# Swaps in a minibinder against a HicB family protein

The target is a predicted nuclease of the RNase H fold, HicB family, from Synergistales.

Target sequence: MSRSDRYRYPAILGYDVPTGRYYVLWPDLPGCTTTADTEDQALGNAQEAMSLHLWGMEDDGDPIPPPTPIQHLNLSEYEEDGNKFVVILVEIWMPSFRERMATKQRKEQVNASA

Starting binder: MDELVEKLIKLFEKRNIRNIKEIVRLFEELFDYITEEGLEKKFSEKMRFYYDYFTDDGPILSVYFVRSLVKFLEKQ

All structures here are computed models, and the binding outcomes drawn from them are predictions, not measurements.

## Mutant 1

Binder Arg15 hydrogen-bonds to target Pro27's backbone, binder Tyr64 lies across target His53, Gly56 and their neighbours, and binder Ser68 has no steady partner. How does swapping arginine 15 to asparagine, tyrosine 64 to valine and serine 68 to arginine alter the interaction?

The predicted interaction is enhanced, making this the parent for further swaps. Asn15 bonds to the backbone of target Trp26 and Pro27, Val64 keeps only target Gly56, and Arg68 forms salt bridges with target Asp59 and Asp60. These polar gains may outweigh the lost packing.

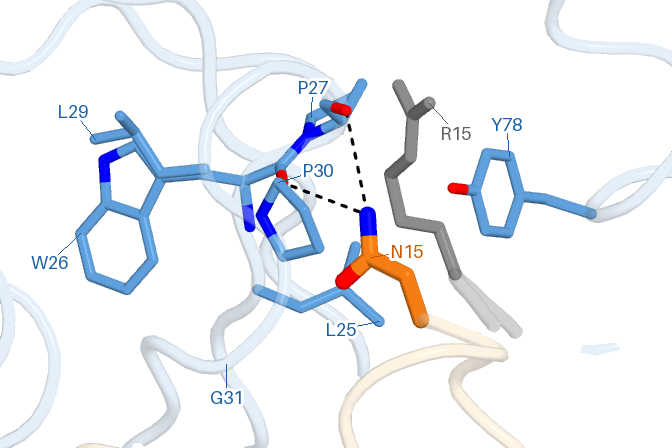
Arginine 15 (gray) to asparagine (orange), with target residues including Trp26, Pro27 and Pro30 in blue. In every panel, a dashed line is a polar contact in that particular model; the text goes by what most predictions agree on, which may be fewer bonds.

## Mutant 2

Binder Asn16 hydrogen-bonds to target Glu77, Arg18 grazes target Glu80, and Lys75 makes no lasting contact. Does swapping asparagine 16 to serine, arginine 18 to lysine and lysine 75 to alanine tighten or loosen the modelled complex?

It loosens the complex, so the parent stays. Lys18 rests against target Glu80, but Ser16 loses the hydrogen bond, perhaps through shorter reach.

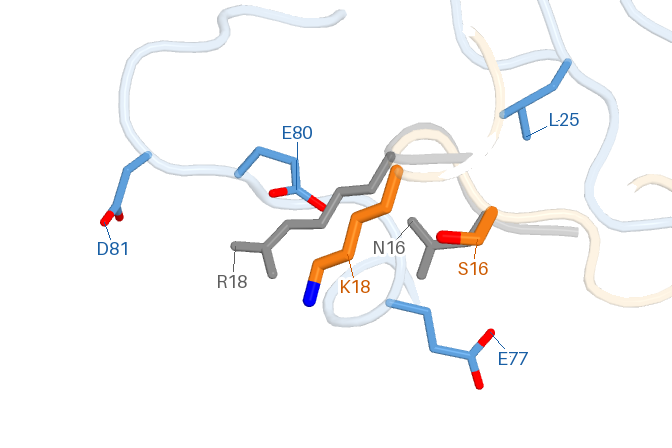
Arginine 18 to lysine and asparagine 16 to serine, near target Glu77 and Glu80.

## Mutant 3

In the binder's strand, Leu61 lies against target Thr33 and pairs with its backbone. After swapping leucine 61 to phenylalanine, is binding more or less avid?

Apparently neither; predicted binding looks unchanged, and the parent stays. Phe61 keeps both contacts, suggesting that either hydrophobic side chain serves.

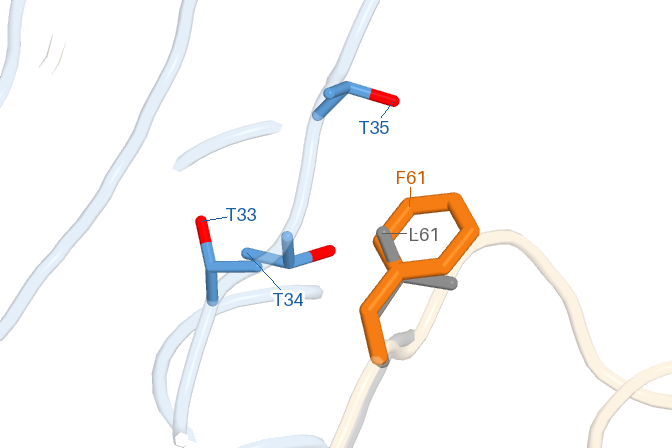
Leucine 61 to phenylalanine, beside target Thr33, Thr34 and Thr35.

## Mutant 4

Would swapping binder leucine 61 to arginine, again opposite target Thr33, improve on the parent?

No, it is a predicted setback and is dropped. Arg61 preserves the local contacts, although binder Ile17 leaves target Leu25. A charged group may suit this strand position less well than a hydrophobic one.

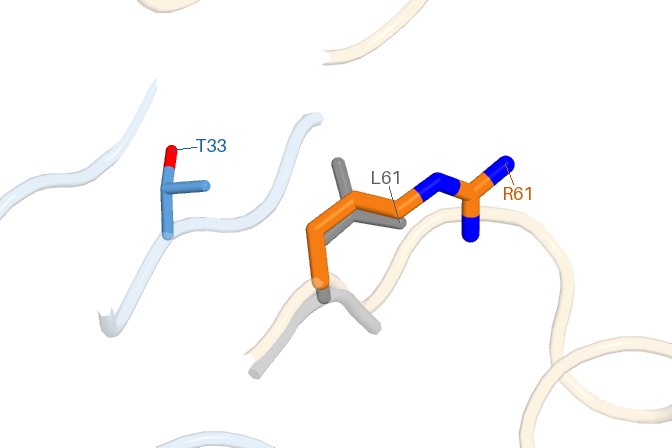
Leucine 61 to arginine, beside target Thr33.

## Mutant 5

In the binder's first helix, Lys7 has no steady partner and Phe12 covers target Gly31; nearby Asn16 bonds to target Glu77. How does swapping lysine 7 to glutamate, phenylalanine 12 to glycine and asparagine 16 to serine affect the interaction?

The computed interaction is diminished. Gly12 forms a backbone hydrogen bond with target Gly31 but cannot cover it, and Ser16 again loses its bond. Glycine may also destabilize the helix.

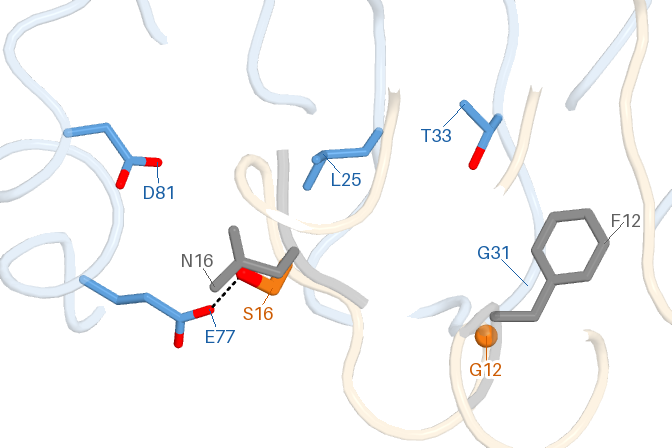
Phenylalanine 12 to glycine and asparagine 16 to serine, near target Gly31 and Glu77.

## Mutant 6

Binder Lys21 pairs with target Asp16, Arg48 lacks a steady partner, and Phe49 nestles among target Trp55, Met101, Lys104 and Gln105. Does swapping lysine 21 to alanine, arginine 48 to lysine and phenylalanine 49 to tryptophan tighten or loosen the complex?

The modelled complex loosens. Ala21 loses the salt bridge, Lys48 brushes target Glu108, and Trp49 trades target Lys104 and Gln105 for Leu52. The lost charge or the larger ring could be responsible.

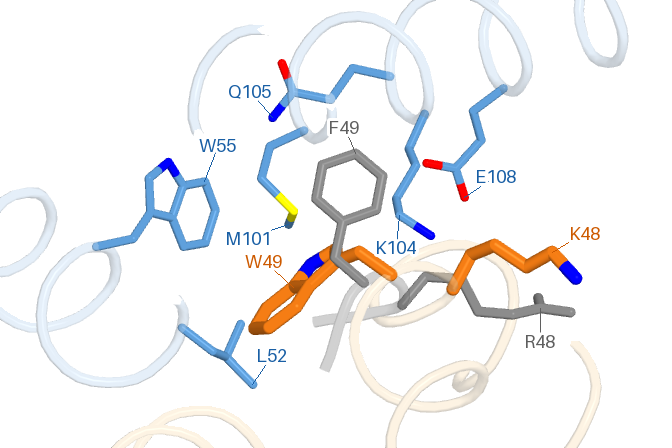
Phenylalanine 49 to tryptophan and arginine 48 to lysine, near target Trp55, Met101 and Glu108.

## Mutant 7

Binder Glu45 hydrogen-bonds to target Gln105, Lys46 pairs with target Asp59, and Ile60 touches target Glu48 and Ala49. After swapping glutamate 45 to aspartate, lysine 46 to leucine and isoleucine 60 to leucine, is binding more or less avid?

Far less avid, the model suggests. Leu60 keeps its partners, but Leu46 disengages and Asp45 sits near target Glu108. Repulsion between these acids plausibly compounds the lost polar contacts.

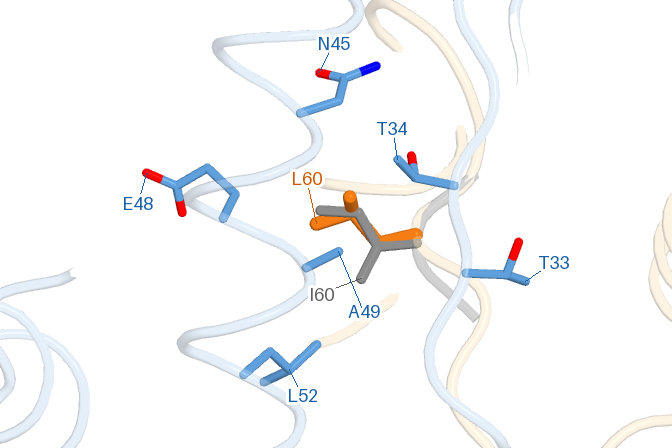
Isoleucine 60 to leucine, near target Asn45, Glu48 and Ala49.

## Mutant 8

Binder Phe12 covers target Gly31, Tyr50 touches target Leu52 and bonds to Gly56's backbone, and binder Val64 also meets target Gly56. Would swapping phenylalanine 12 to threonine, tyrosine 50 to leucine and valine 64 to alanine improve on the parent?

No, a large setback is predicted. Thr12 still touches target Gly31, Leu50 shifts to target Trp55 without the hydrogen bond, and Ala64 only skims target His53. The smaller side chains probably fill the interface poorly.

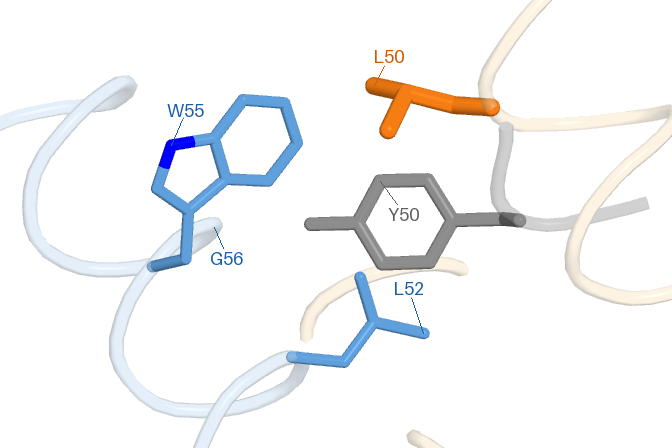
Tyrosine 50 to leucine, near target Leu52, Trp55 and Gly56.

## Mutant 9

On the binder's third helix, Lys46 forms a salt bridge with target Asp59. How does swapping lysine 46 to asparagine alter the interaction?

It leaves the predicted interaction essentially unaltered, and mutant 1 remains the parent. Asn46 meets target Trp55 and hydrogen-bonds to target Gln105, which may compensate for the missing bridge.

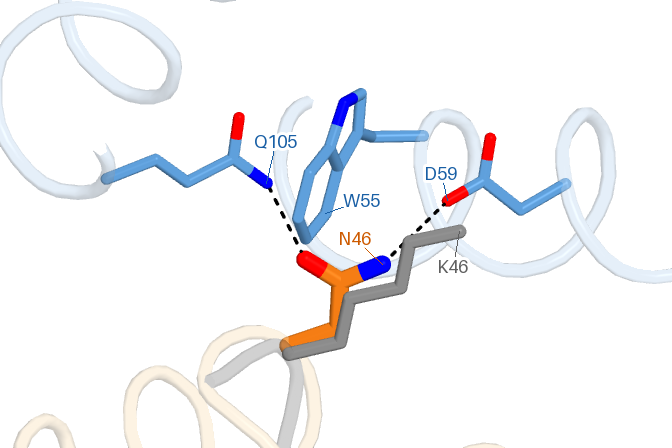
Lysine 46 to asparagine, near target Trp55, Asp59 and Gln105.

## Mutant 10

Just before the binder's strand, Pro59's backbone bonds to target Thr34. Does swapping proline 59 to serine tighten or loosen the complex?

Neither; the modelled complex is about as tight, so the parent stays. Ser59, which has the amide hydrogen that proline lacks, adds backbone pairing with target Thr35. Greater flexibility may offset that gain.

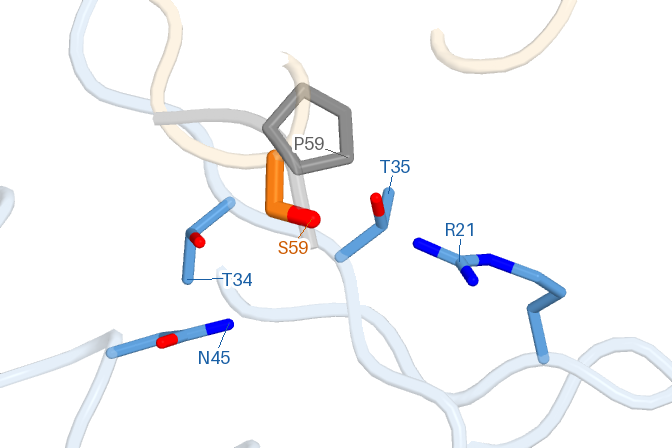
Proline 59 to serine, beside target Thr34 and Thr35.

## Mutant 11

Binder Pro59, Leu61 and Val63 bond through their backbones to target Thr34, Thr33 and Gly31, respectively. After swapping proline 59 to threonine, leucine 61 to phenylalanine and valine 63 to isoleucine, is binding more or less avid?

More avid, by prediction, and this becomes the parent. Those bonds persist, Thr59 adds hydrogen bonds to target Asn45 and Thr35's backbone, and binder Phe54 reaches target Leu52. Phe61 alone is neutral, so the gain probably involves Thr59, Ile63 or the combination.

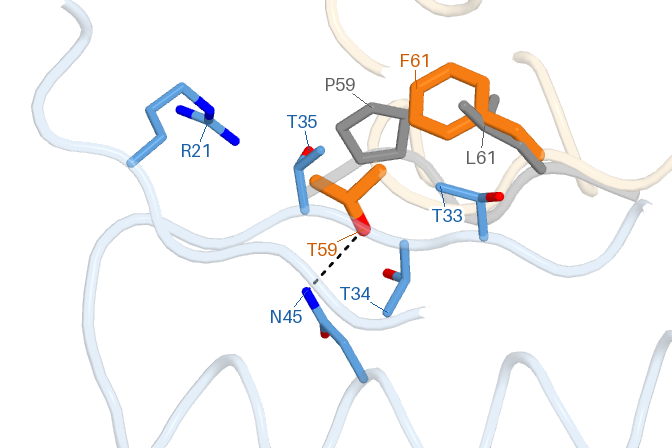
Proline 59 to threonine and leucine 61 to phenylalanine, near target Thr33, Thr35 and Asn45.

## Mutant 12

In this parent, loop residue Asn16 only grazes target Leu25 and Asp81. Would swapping asparagine 16 to lysine improve the binder?

Yes, an improvement is predicted, and this becomes the parent. Lys16 forms a salt bridge with target Glu77; its length and positive charge likely suit this acidic patch.

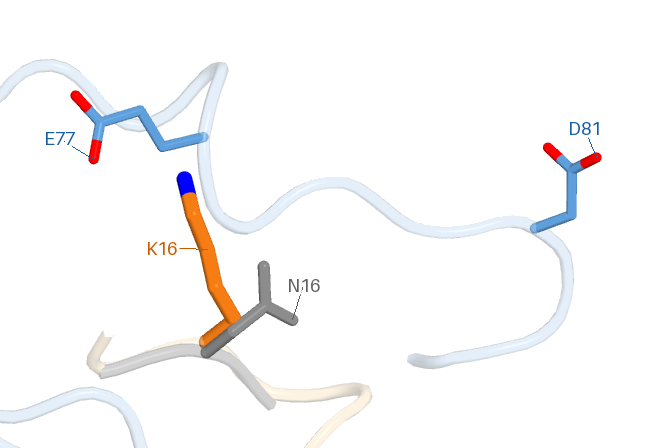
Asparagine 16 to lysine, near target Glu77 and Asp81.

## Mutant 13

Binder Lys16 pairs with target Glu77, Glu45 brushes target Gln109, and Phe49 lies between target Trp55 and the helix bearing Met101. How does swapping lysine 16 to arginine, glutamate 45 to aspartate and phenylalanine 49 to arginine change the interaction?

The predicted interaction is diminished. Arg16 bridges to target Asp81, Asp45 skims target Gln105, and Arg49 keeps only target Trp55 and Gln105. Lost aromatic packing is a plausible cause.

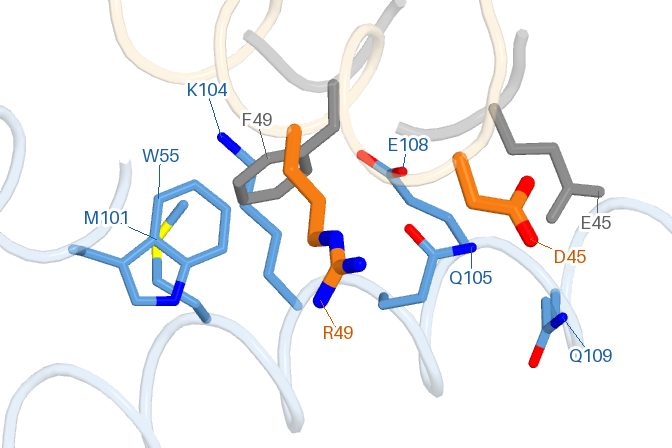
Phenylalanine 49 to arginine and glutamate 45 to aspartate, near target Trp55, Met101 and Gln105.

## Mutant 14

Binder Lys16 pairs with target Glu77, Ile20 sits against target Tyr23, Leu25 and Thr33, and binder Phe54 meets target Leu52. Does swapping lysine 16 to tyrosine, isoleucine 20 to threonine and phenylalanine 54 to isoleucine tighten or loosen the complex?

It greatly loosens the modelled complex. Tyr16 merely brushes target Thr33, while Thr20 and Ile54 hold no steady contact. Losing a salt bridge and hydrophobic packing together probably explains the drop.

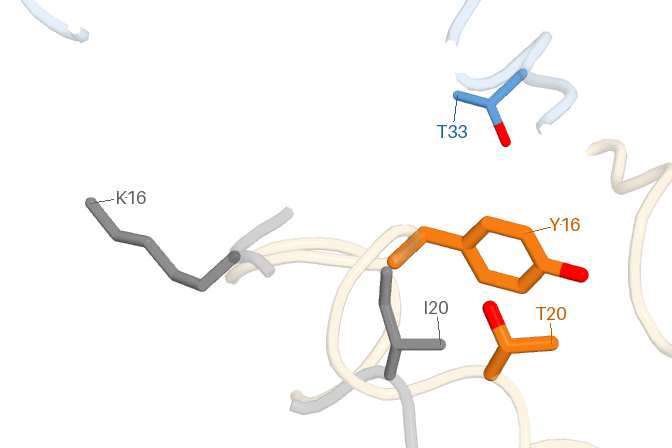
Isoleucine 20 to threonine and lysine 16 to tyrosine, near target Thr33, with the parent overlaid on the new pose.

## Mutant 15

Binder Asp56, on the third helix, has no steady target partner. After swapping aspartate 56 to lysine, is binding more or less avid?

Less avid, the model suggests. Lys56 finds no partner either, so local contacts do not explain the result. Elsewhere, binder Thr59 loses its bond to target Asn45, hinting at an indirect effect.

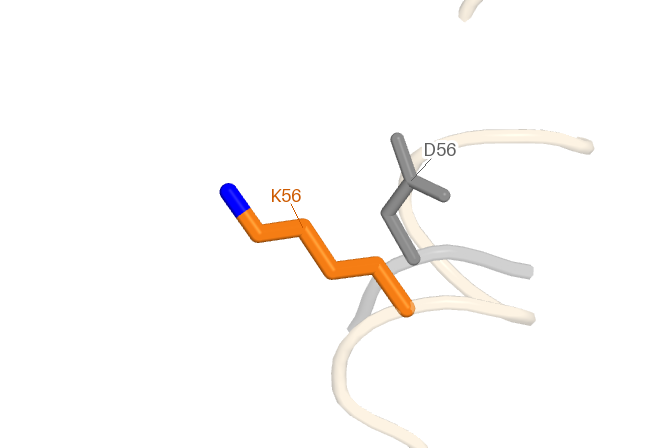
Aspartate 56 to lysine, with no target residue close enough to draw.

## Mutant 16

Binder Phe49 and Tyr50 share target Trp55, Tyr50 also touches target Leu52, and Ile63 pairs with target Gly31. Would swapping phenylalanine 49 to serine, tyrosine 50 to valine and isoleucine 63 to lysine improve on the parent?

No, it is a predicted setback. Ser49 only skims the target's Met101 helix, and Val50 keeps just target Trp55. Lys63 adds target Pro30 and His53, seemingly too little to replace the rings.

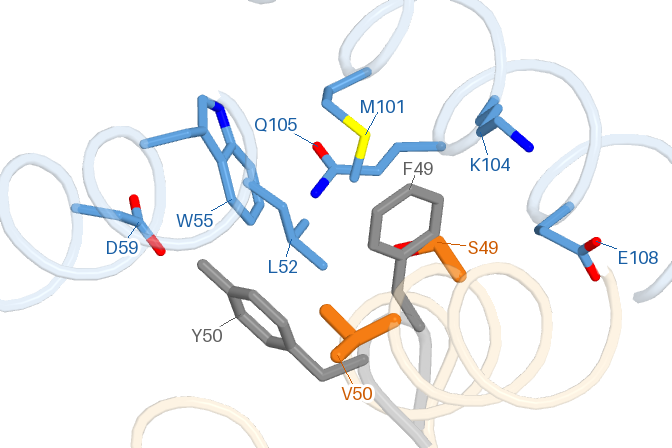
Phenylalanine 49 to serine and tyrosine 50 to valine, near target Leu52, Trp55 and Met101.

## Mutant 17

Binder Ile17 touches target Tyr23 and Tyr78, while binder Phe54 and Phe61 meet target Leu52 and Thr33, respectively. How does swapping isoleucine 17 to valine, phenylalanine 54 to tryptophan and phenylalanine 61 to threonine alter the interaction?

The computed interaction is sharply diminished. Val17 keeps both tyrosines and Thr61 adds a hydrogen bond to target Thr33, but Trp54 disengages and binder Ile20 leaves target Thr33. Thinner hydrophobic packing may be the cause.

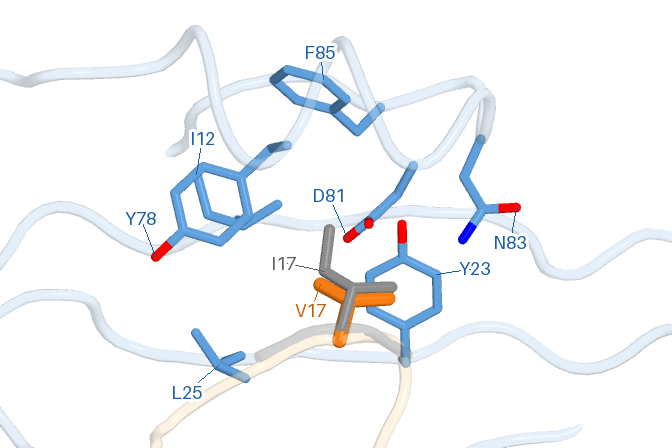
Isoleucine 17 to valine, near target Tyr23, Leu25 and Tyr78.

## Mutant 18

Binder Asn15 bonds to target Trp26's backbone, Phe49 contacts target Trp55, and Tyr53 bonds to target Glu48 while touching Leu52 and Met101. Does swapping asparagine 15 to aspartate, phenylalanine 49 to tyrosine and tyrosine 53 to asparagine tighten or loosen the complex?

The modelled complex loosens greatly. Asp15 makes only glancing contacts, Tyr49 leaves target Trp55 and bonds to target Glu48, and Asn53 disengages. Losing anchors at separate sites likely accounts for this.

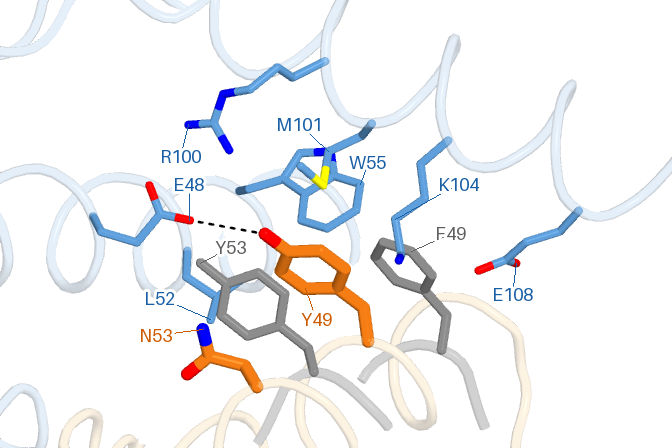
Phenylalanine 49 to tyrosine and tyrosine 53 to asparagine, near target Glu48, Trp55 and Met101.

## What the target wants

The best design is mutant 12, predicted to bind far better than the start, with a confidently modelled interface. It carries Asn15, Lys16, Thr59, Phe61, Ile63, Val64 and Arg68.

Final binder: MDELVEKLIKLFEKNKIRNIKEIVRLFEELFDYITEEGLEKKFSEKMRFYYDYFTDDGTIFSIVFVRRLVKFLEKQ

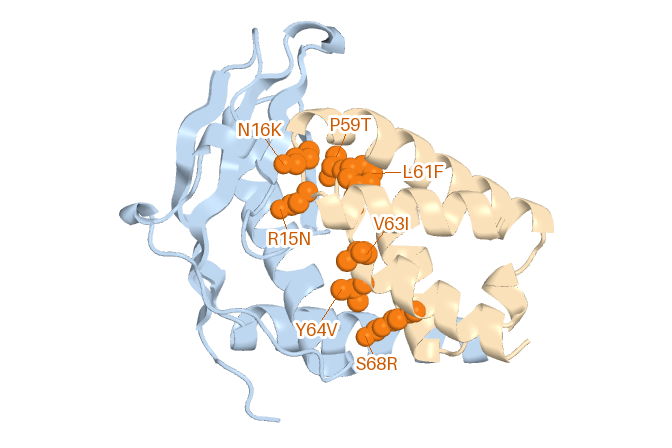
The final complex, with the target pale blue, the binder pale orange and side chains changed from the start as orange spheres.

The predictions favor backbone pairing between binder positions 59 to 63 and target Gly31 to Thr35, with leucine or phenylalanine at binder position 61. They also favor keeping binder aromatics Phe49, Tyr50, Tyr53 and Phe54 around target Leu52, Trp55 and Met101, binder Phe12 over target Gly31, and binder Ile17 and Ile20 against target Tyr23.

Among polar contacts, they favor binder Lys16 facing target Glu77, Arg68 facing target Asp59 and Asp60, and hydrogen bonds from binder Asn15 and Thr59. Binder position 46 accepts lysine or asparagine.

They disfavor arginine at binder position 61, lysine at 56, and combinations that strip the aromatic cluster or Ile20. Most of these preferences come from grouped swaps; only those at binder positions 16, 46, 56 and 61, and the tolerance of serine at 59, rest on single swaps.